# Substitutions in a minibinder for an MBL fold metallo-hydrolase

The target is an MBL fold metallo-hydrolase from Actinomycetota, possibly a single domain: MRLTYFGHSSFLIEAADGTRVILDPYRHGSFDGALRYGPIDEPADVVAASHTHDDHGAADTIPGDPLVLVHPVAETVGAVKITGVQVAHDEAGGKKRGKNTIIVLDDGDVRLVHLGDLGHTLDDATVQAIGRVDVLLVPVGGFFTIDHKEAAQVVDTLDPHIVIPMHYKTDLVDFPIATEEPFLETQAGVERKTVPTLEVSGTNLPAKRSVIVLAHAR

The starting binder has 94 residues: QTVEELFRQFQEFFQRYFERHEGSGSRTLRTVAELANYLLDHLSSRGGASGRELLEQMIQFMEWLLKRYENSDSELARDLRRELRRLLRVFRSQ

Structure prediction before any mutation:
């Protein structure tokens, strides 16, 4: 499995069989220029979106006429299995609102989990539905998602081999969210990469949890 | 006022603002709508959040919007700033 971090919460996953999956593609220049990562102009076989906001669900911008899965339930493309875990909503102030789908991608060798815009820590039923996690893509920015404290709890609960923080403040994001630093301060085994790519296989998973900060490719 | 009443006022504020300017075609209007709904979706999903935490997030968002559009000369931005300052006076008094 090869991961490429575009920026924000957007990833390209190149599975062991060569299947290309884009997770949560942002729309370039969305939110009146608050989100300024460059265009995602990479072809994909599949686009899977945790929800439909312009920072995660811009599937219409992806070339190659991909199969589009918004709030995926269960789909198989080649050897890649994509399942969704729906996160329960609590209503505050009256009306039930938007969904977040945790995306589980299993390529037959590596099991990757993208938490989307997770808004709270996980209950036991959700943890069991997710299952084994080799690579966890976790939001850490707060304000629109879980914050660094909640993210640390989720990481401990899911106990992944590899943690990749996402959805945090950079020079290309004007959202009132935190940087990755408060989350990294809660973690051991932190490595900052200067490249946006990571090669992962079932045979090279770290024995102790590794927290990897990828550079954004866009 | 209760947090539920303040949350409803926050939601209704943005809804009335969007309805007032609906025909404008402004990117500013679309962005404010999208961000307000994004925050409302998140606040609705928070299990166990205190009323105080929810209030503080709504205040923080409105303050951020005021700062983001402080130098905009558009009618939409002037109206947004005026209405946000009025709503913030209510929320900060809680």
């Amino acid at each position: 499995m090869r991961l490429t971090y575009f920026g924000h919460s957007s990833f390209l996953i190149e599975a062991a069989d060569g299947t290309r999956v884009i997770l949560d593609p942002y729309r370039h220049g969305s939110f009146d220029g608050a989100l300024r990562y460059g265009p995602i102009d990479e072809p994909a076989d599949v686009v899977a979106a945790s929800h439909t906001h312009d920072d995660h669900g811009a599937a219409d911008t992806i070339p190659g006429d991909p199969l589009v899965l918004v709030h995926p339930v269960a789909e198989t493309v080649g050897a890649v299995k994509i399942t969704g875990v729906q996160v329960a909503h609590d209503e505050a102030g009256g009306k039930k609102r938007g969904k977040n789908t945790i995306i589980v991608l299993d390529d037959g060798d590596v099991r990757l989990v993208h938490l989307g815009d997770l808004g709270h820590t996980l209950d036991d039923a959700t943890v069991q539905a997710i299952g084994r996690v080799d690579v966890l893509l976790v939001p850490v920015g707060g304000f629109f998602t879980i914050d660094h404290k909640e993210a640390a709890q989720v990481v401990d609960t899911l106990d992944p081999h590899i943690v990749i923080p996402m959805h945090y403040k950079t020079d290309l994001v004007d959202f009132p969210i935190a940087t990755e630093e408060p989350f990294l301060e809660t973690q051991a085994g932190v490595e900052r990469k200067t490249v946006p790519t990571l090669e992962v296989s079932g045979t090279n998973l770290p024995a102790k949890r590794s927290v990897i900060v990828l550079a954004h490719a866009r | 006022q209760t947090v539920e009443e303040l949350f409803r006022q926050f939601q209704e504020f943005f809804q009335r603002y969007f309805e007032r300017h609906e025909g404008s075609g402004s990117r500013t209007l679309r962005t404010v709508a999208e961000l307000a709904n994004y925050l409302l979706d998140h606040l609705s999903s928070r299990g166990g959040a205190s009323g105080r935490e929810l209030l503080e997030q709504m205040i923080q968002f409105m303050e951020w919007l005021l700062k983001r559009y402080e130098n905009s000369d558009s009618e939409l931005a002037r109206d947004l700033r005026r209405e946000l300052r009025r709503l913030l006076r209510v929320f900060r008094s809680q």

The site is built from target loops. These present aromatic residues (F31, F143, F144, F175), acidic residues (D32, D54, D55, D117, D174) and histidines (H53, H167), and the binder meets them mainly with helices 2 and 3. All structures and outcomes here are computed predictions, not laboratory measurements. Each round modifies the parent, the best design so far.

## Round 1: positions 7, 37 and 64

Changing F to Q at position 7, N to Q at 37 and W to L at 64 makes the binder a far poorer predicted binder than the parent. In the parent, F7 rests on target A92, N37 hydrogen-bonds to target R97, and W64 lies against target D174 and P176, bonding to the D174 backbone. Leucine cannot form that bond, but the variant has no reliable modelled position, so the cause is uncertain.

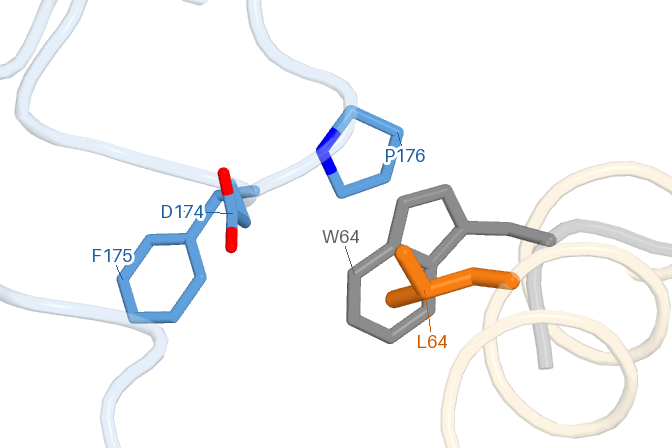
W to L at position 64 near target D174, F175 and P176, with the old side chain gray, the new one orange and target residues blue. These views use one predicted model apiece and draw its polar contacts as dashes; the description keeps to bonds found in a majority of the models.

## Round 2: positions 31, 34 and 41

With T to S at position 31, E to Q at 34 and D to H at 41, all in helix 2, predicted affinity goes up. E34 sat near the like charge of target D54, whereas neutral Q34 hydrogen-bonds to it. S31 shifts a backbone hydrogen bond from target D32 to F31. H41 keeps contact with target G98 but gives up the bond to H53 and the salt bridge to R97. Relieved repulsion is a plausible explanation, though it is not isolated. This variant becomes the parent.

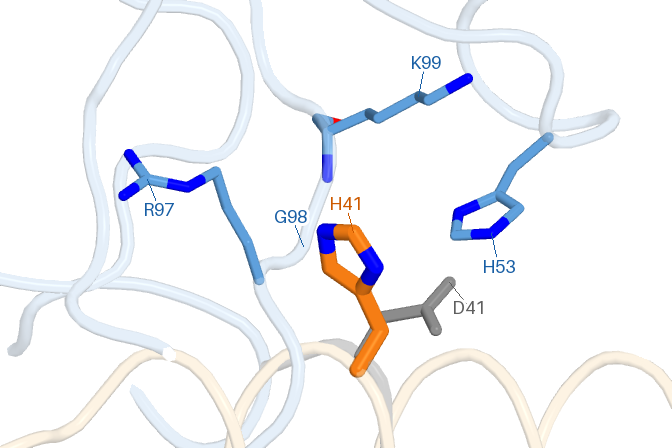
D to H at position 41, with target H53, R97, G98 and K99.

## Round 3: positions 38 and 64

Following Y to K at position 38 and W to F at 64, the binder is predicted to bind about as strongly as before. Y38 hydrogen-bonds to target D55 and H167; K38 instead forms salt bridges with D55 and D117, still lying against H53 and F144. F64 adds contact with target F175 but loses the bond to the D174 backbone. A gain and a loss may cancel. The parent stays.

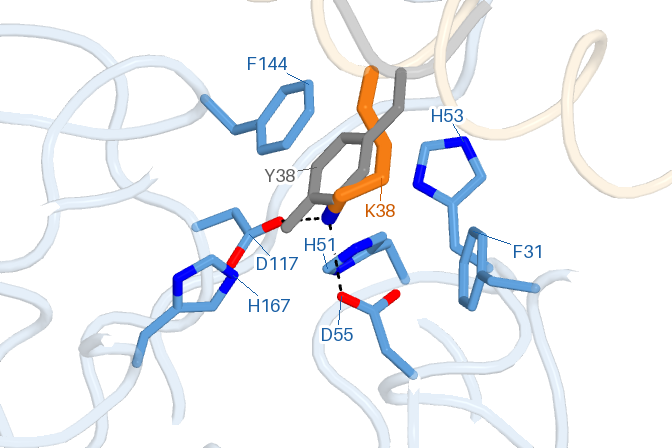
Y to K at position 38, with target H53, D55, D117, F144 and H167.

## Round 4: positions 30 and 46

Changing R to Y at position 30 and R to N at 46 gives a poorer predicted binder. Y30 grazes target D54, where R30 had no stable contact, and N46, in a loop, loses a faint contact with target G119 and E150. Binder Q57 also loses its bond to the target F143 backbone. These small changes explain little, although removing positive charge near an acidic surface may matter.

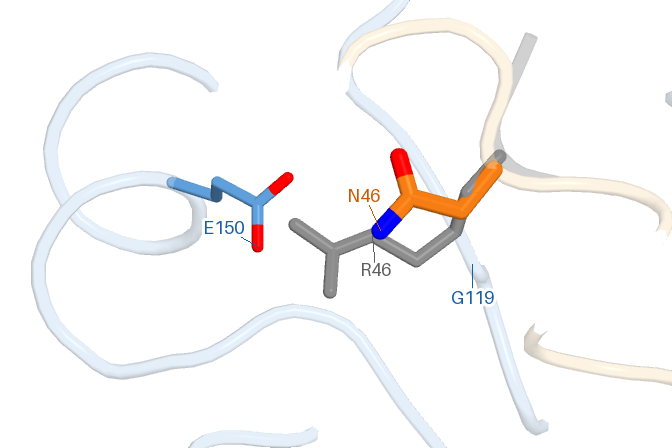
R to N at position 46, with target G119 and E150.

## Round 5: positions 42, 46 and 57

With H to N at position 42, R to N at 46 and Q to D at 57, predicted affinity goes down sharply. H42 fits against target G119, F143, F144 and T145, bonding to the backbone of both phenylalanines. The smaller N42 keeps only the F143 bond and contact with F144. D57 touches target F143 but lacks the amide that bonded to its backbone, while N46 remains peripheral. A looser hold on this loop is the likely cost.

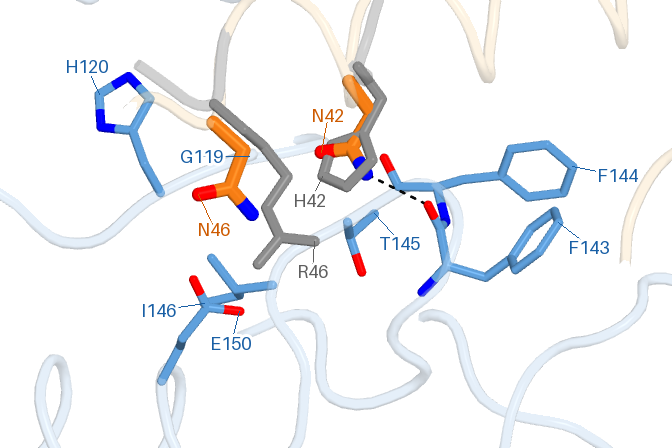
H to N at position 42 and R to N at 46, with target G119, F143, F144, T145 and E150.

## Round 6: positions 27 and 45

Following R to Q at position 27 and S to V at 45, modelled binding is about as strong as before. Q27 gives up a bond to the target G29 backbone and only brushes D32. V45, like the serine, just reaches target G119 and H120. Both lie at the interface margin, which may explain the tolerance. The parent stays.

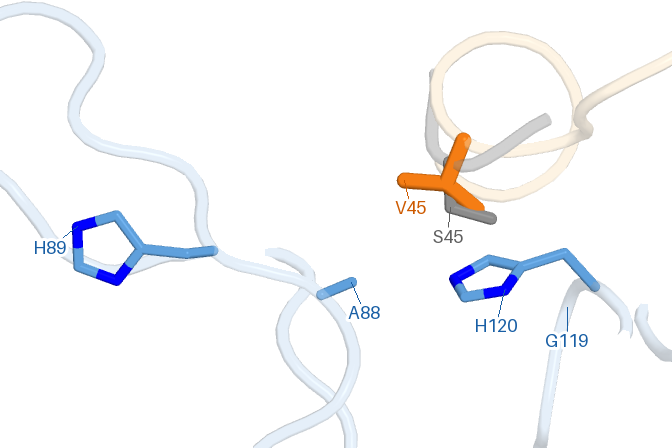
S to V at position 45, with target A88, H89, G119 and H120.

## Round 7: positions 38, 57 and 61

Changing Y to V at position 38, Q to M at 57 and F to L at 61 gives a far poorer predicted binder. V38 still touches target H53 and F144, but no longer reaches D55, D117 or H167. In helix 3, M57 and L61 keep contact with target F143, although the backbone bond from position 57 disappears. Nonpolar contact apparently cannot replace these polar interactions.

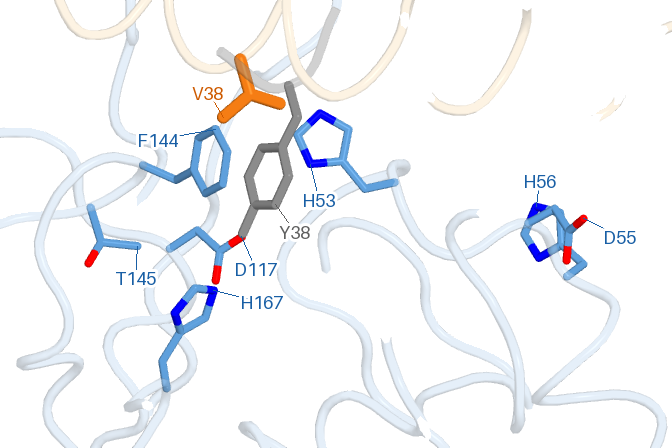
Y to V at position 38, with target H53, D55, D117, F144 and H167.

## Round 8: positions 60, 64 and 68

With Q to F at position 60, W to M at 64 and R to Y at 68, all in helix 3, predicted affinity falls steeply. In the parent, Q60 touches target F143, W64 bonds to the target D174 backbone, and R68 forms a salt bridge with D174 while bonding to the F31 and D32 backbone. The new residues cannot reproduce the W64 bond or the salt bridge, but the variant cannot be placed reliably, so its contacts are unknown.

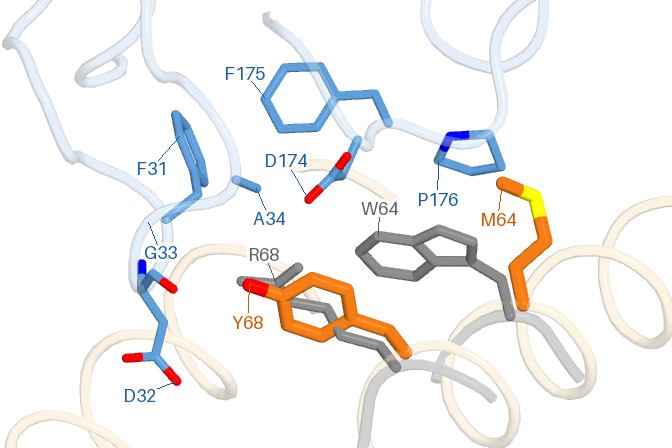
R to Y at position 68 and W to M at 64, laid onto the parent's pose, with target F31, D32, D174 and P176.

## Round 9: positions 34, 39 and 68

Following Q to E at position 34, L to N at 39 and R to E at 68, the binder is predicted to bind much more weakly. No dependable arrangement emerges. Judging from the parent, the glutamates would face target D54 and D174, and polar N39 would replace a leucine lying against target F143 and F144. Repulsion and lost hydrophobic contact could both contribute.

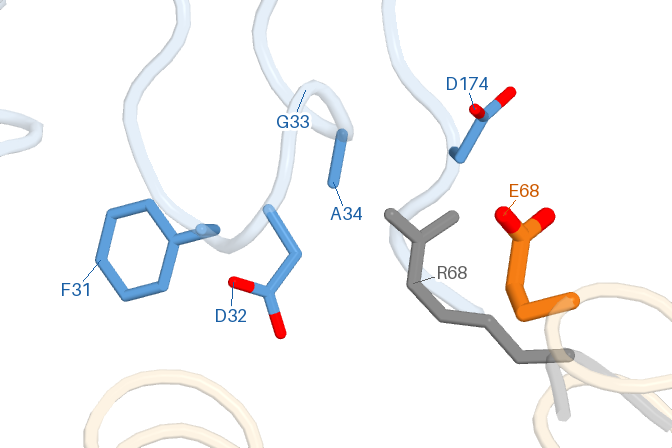
R to E at position 68, with target F31, D32, A34 and D174.

## Round 10: positions 28, 42 and 45

Changing T to N at position 28, H to N at 42 and S to V at 45 gives a much poorer predicted binder. N28 touches target D32 without threonine's hydrogen bond, and V45 meets target H120. N42 retains only contact with target G119 and a bond to the F144 backbone. The binder shifts, and its Q34 leaves target F31. Since V45 was tolerated in round 6, suspicion falls on positions 42 and 28.

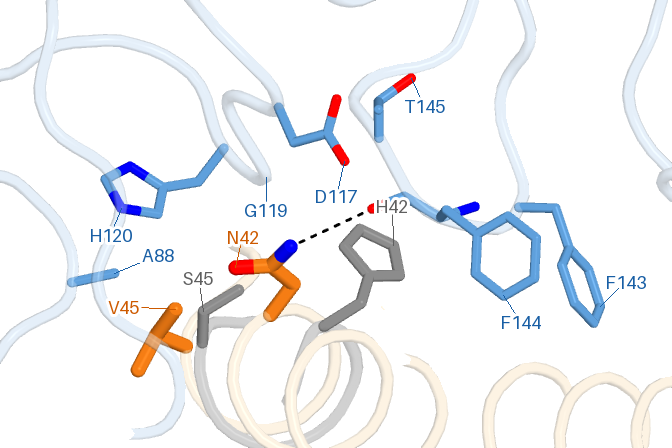
H to N at position 42 and S to V at 45, with target G119, H120, F143, F144 and T145.

## Round 11: positions 42 and 46

With H to N at position 42 and R to N at 46, predicted affinity drops sharply. N42 again loses target G119, T145 and the F144 backbone bond, while N46 stays marginal. The decline in round 5 therefore does not require D57. Because N46 accompanied a smaller decline in round 4, losing H42 is probably the main cost.

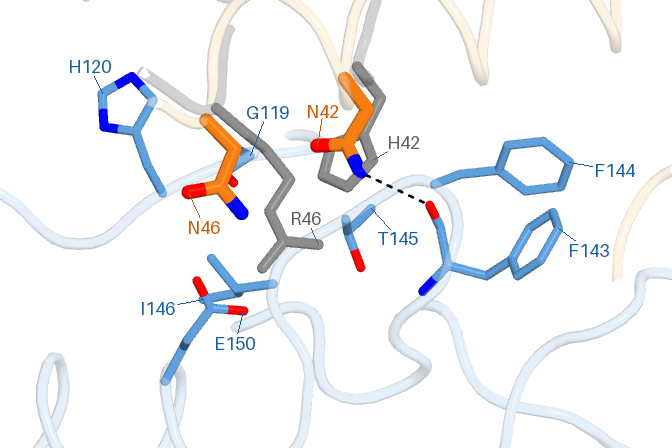
H to N at position 42 and R to N at 46, with target G119, F143, F144, T145 and E150.

## Round 12: positions 28, 38 and 45

Following T to Q at position 28, Y to K at 38 and S to V at 45, the binder is predicted to bind more strongly. K38 again trades tyrosine's hydrogen bonds for salt bridges with target D55 and D117, and V45 now sits firmly against target A88, G119 and H120. These gains seem to outweigh the loss of T28's bond to target D32 and H42's bonds to the F143 and F144 backbone. K38 and V45 each appeared earlier without improvement, so the credit belongs to the combination, which becomes the parent.

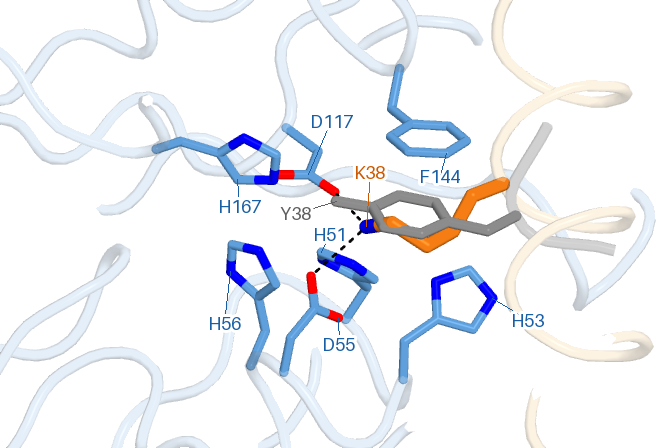
Y to K at position 38, with target H53, D55, D117, F144 and H167.

## Round 13: positions 27 and 37

Changing R to E at position 27 and N to D at 37 gives a better predicted binder. E27 bonds to the backbone of target D32, where arginine bonded to that of G29. D37 keeps asparagine's bond to target H53, and binder H42 regains its bond to the target F143 backbone. The contacts do not clearly account for the gain, but they show an acid can be accommodated through backbone or histidine partners. This variant becomes the parent.

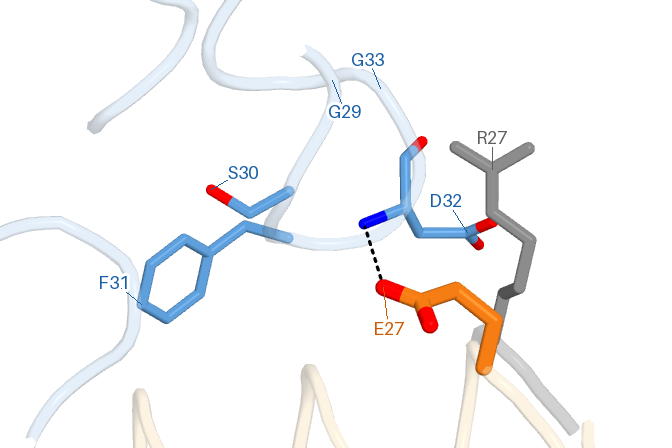
R to E at position 27, with target G29, F31 and D32.

## Round 14: positions 30 and 64

With R to Y at position 30 and W to F at 64, predicted affinity goes down. In this parent R30 forms a salt bridge with target D54, which Y30 merely skims. F64 adds contact with target D174 and F175 but loses the D174 backbone bond. Both variants containing Y30 fare worse, whereas F64 appeared in the neutral round 3, suggesting that arginine is useful at position 30.

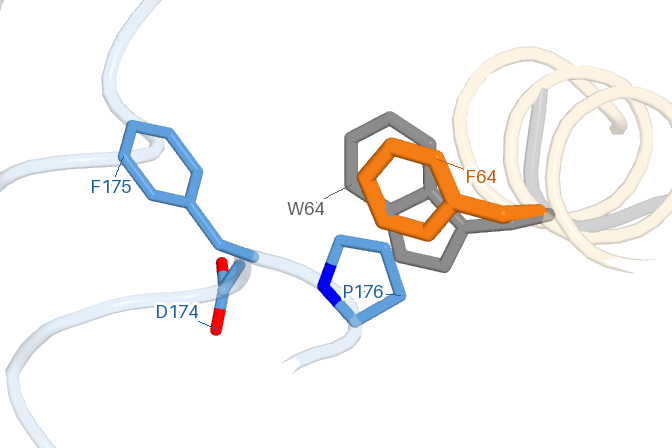
W to F at position 64, with target D174, F175 and P176.

## Round 15: positions 39, 42 and 64

Following L to I at position 39, H to V at 42 and W to L at 64, modelled binding is far weaker. I39 preserves contact with target F143 and F144. V42 touches only F144, abandoning histidine's bonds to the target G119, F143 and T145 backbone. L64 keeps target P176 but loses the D174 bond. The likely cost lies in replacing large, hydrogen-bonding rings with smaller aliphatic groups.

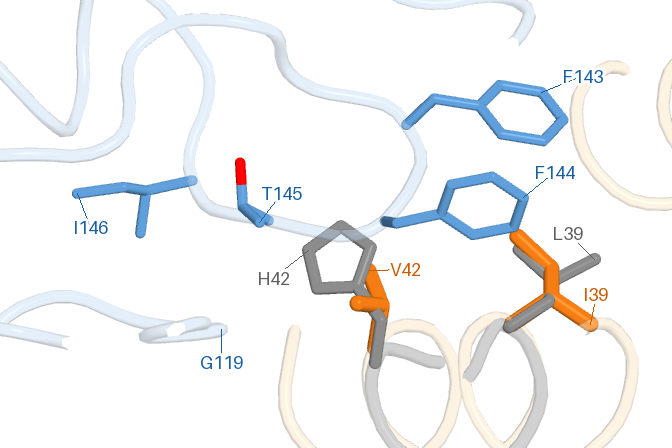
H to V at position 42 and L to I at 39, with target G119, F143, F144 and T145.

## Round 16: positions 34, 44 and 45

Changing Q to T at position 34, S to E at 44 and V to M at 45 gives a poorer predicted binder. T34 still meets target F31 and H53 but appears too short for glutamine's bonds to D54. M45 moves from target G119 and H120 to H89, and binder H42 loses its bonds to the G119 and F143 backbone. Neither residue at position 44 makes lasting contact.

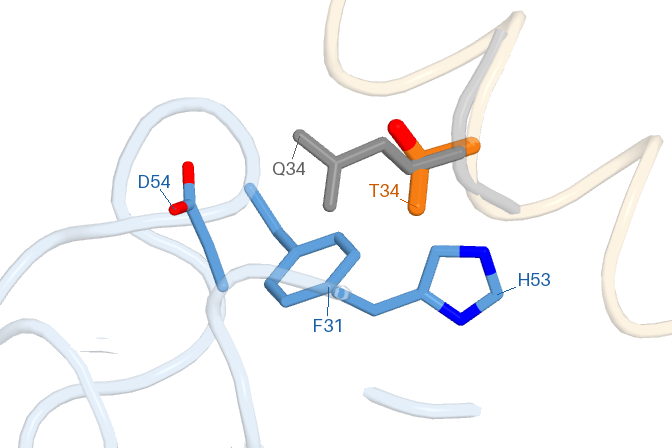
Q to T at position 34, with target F31, H53 and D54.

## Round 17: positions 37 and 68

With D to N at position 37 and R to Y at 68, predicted affinity stays about the same. N37 keeps the bond to target H53. Y68 loses the salt bridge with target D174 but rests against it and bonds to the D32 and A34 backbone, which may compensate. Tyrosine here is therefore unlikely to explain round 8 alone. The parent stays.

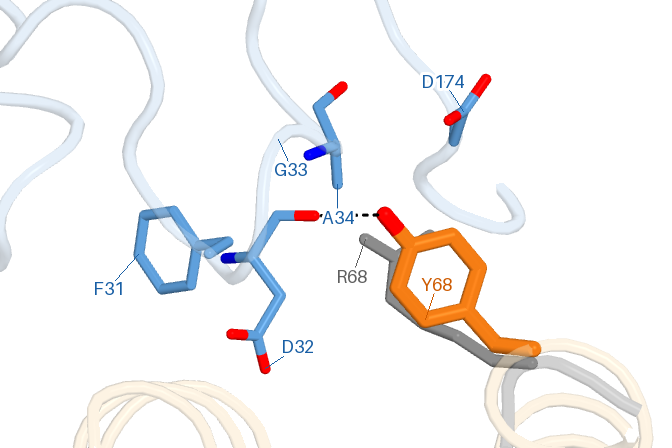
R to Y at position 68, with target F31, D32, A34 and D174.

## Round 18: positions 27, 37 and 68

Following E to V at position 27, D to L at 37 and R to K at 68, the binder is predicted to bind more weakly. V27 touches target D32 without bonding to its backbone, and L37 loses hold of target H53. K68 keeps the bonds to the target F31 and D32 backbone but loses A34 and the D174 salt bridge, despite its charge. Any of these losses could contribute, and the parent stays.

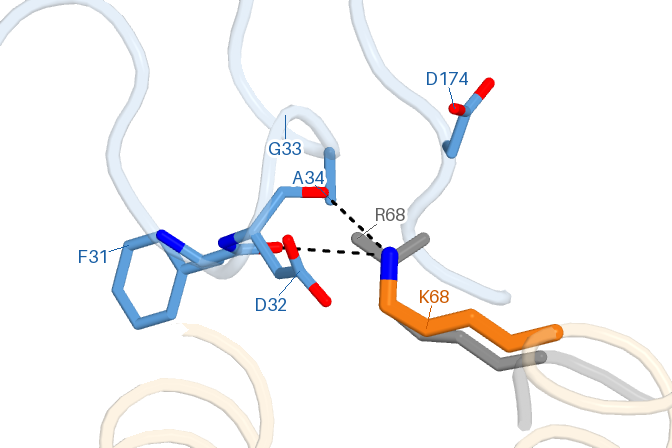
R to K at position 68, with target F31, D32, A34 and D174.

## The best design

The best design comes from round 13 and carries the substitutions of rounds 2, 12 and 13. Its interface is modelled with confidence, and it is predicted to bind far better than the starting binder.

Its sequence is: QTVEELFRQFQEFFQRYFERHEGSGSEQLRSVAQLADKLLHHLSVRGGASGRELLEQMIQFMEWLLKRYENSDSELARDLRRELRRLLRVFRSQ

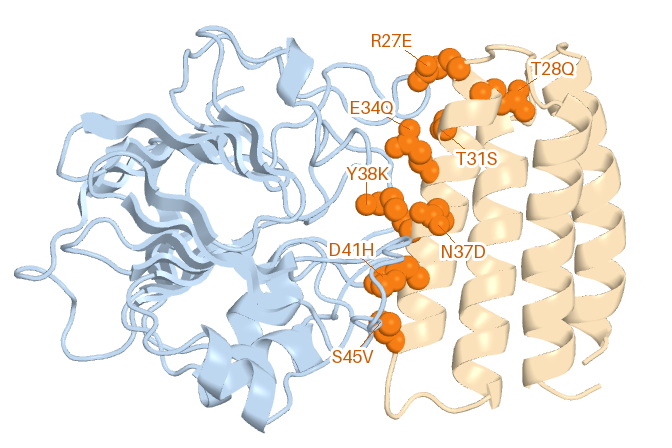
The whole final complex, with the target pale blue, the binder pale orange and side chains that differ from the start as orange spheres.

## What the target wants from a binder

The predictions favor a helix 2 that combines close packing with specific polar contacts. Binder position 42 is best kept as histidine, against target G119 and F143 to T145; every variant with asparagine or valine there fares far worse. Position 38 suits a long side chain with a polar tip, lysine or tyrosine, that reaches target D55 and D117. Glutamine at 34 and arginine at 30 complement target D54, while aspartate or asparagine at 37 bonds to target H53.

Binder L35, L39 and F61 cover the target's phenylalanines, and V45 fits at the edge. In helix 3, the favored residues are Q57 for the target F143 backbone, an aromatic at 64, preferably tryptophan, beside target D174 and P176, and arginine or tyrosine at 68.

Because substitutions were tested in groups, these preferences are inferences. The predictions argue against acids at binder positions 34 and 68, against a polar residue at 39, and against purely aliphatic replacements for the hydrogen-bonding side chains at 37, 38, 42 and 64.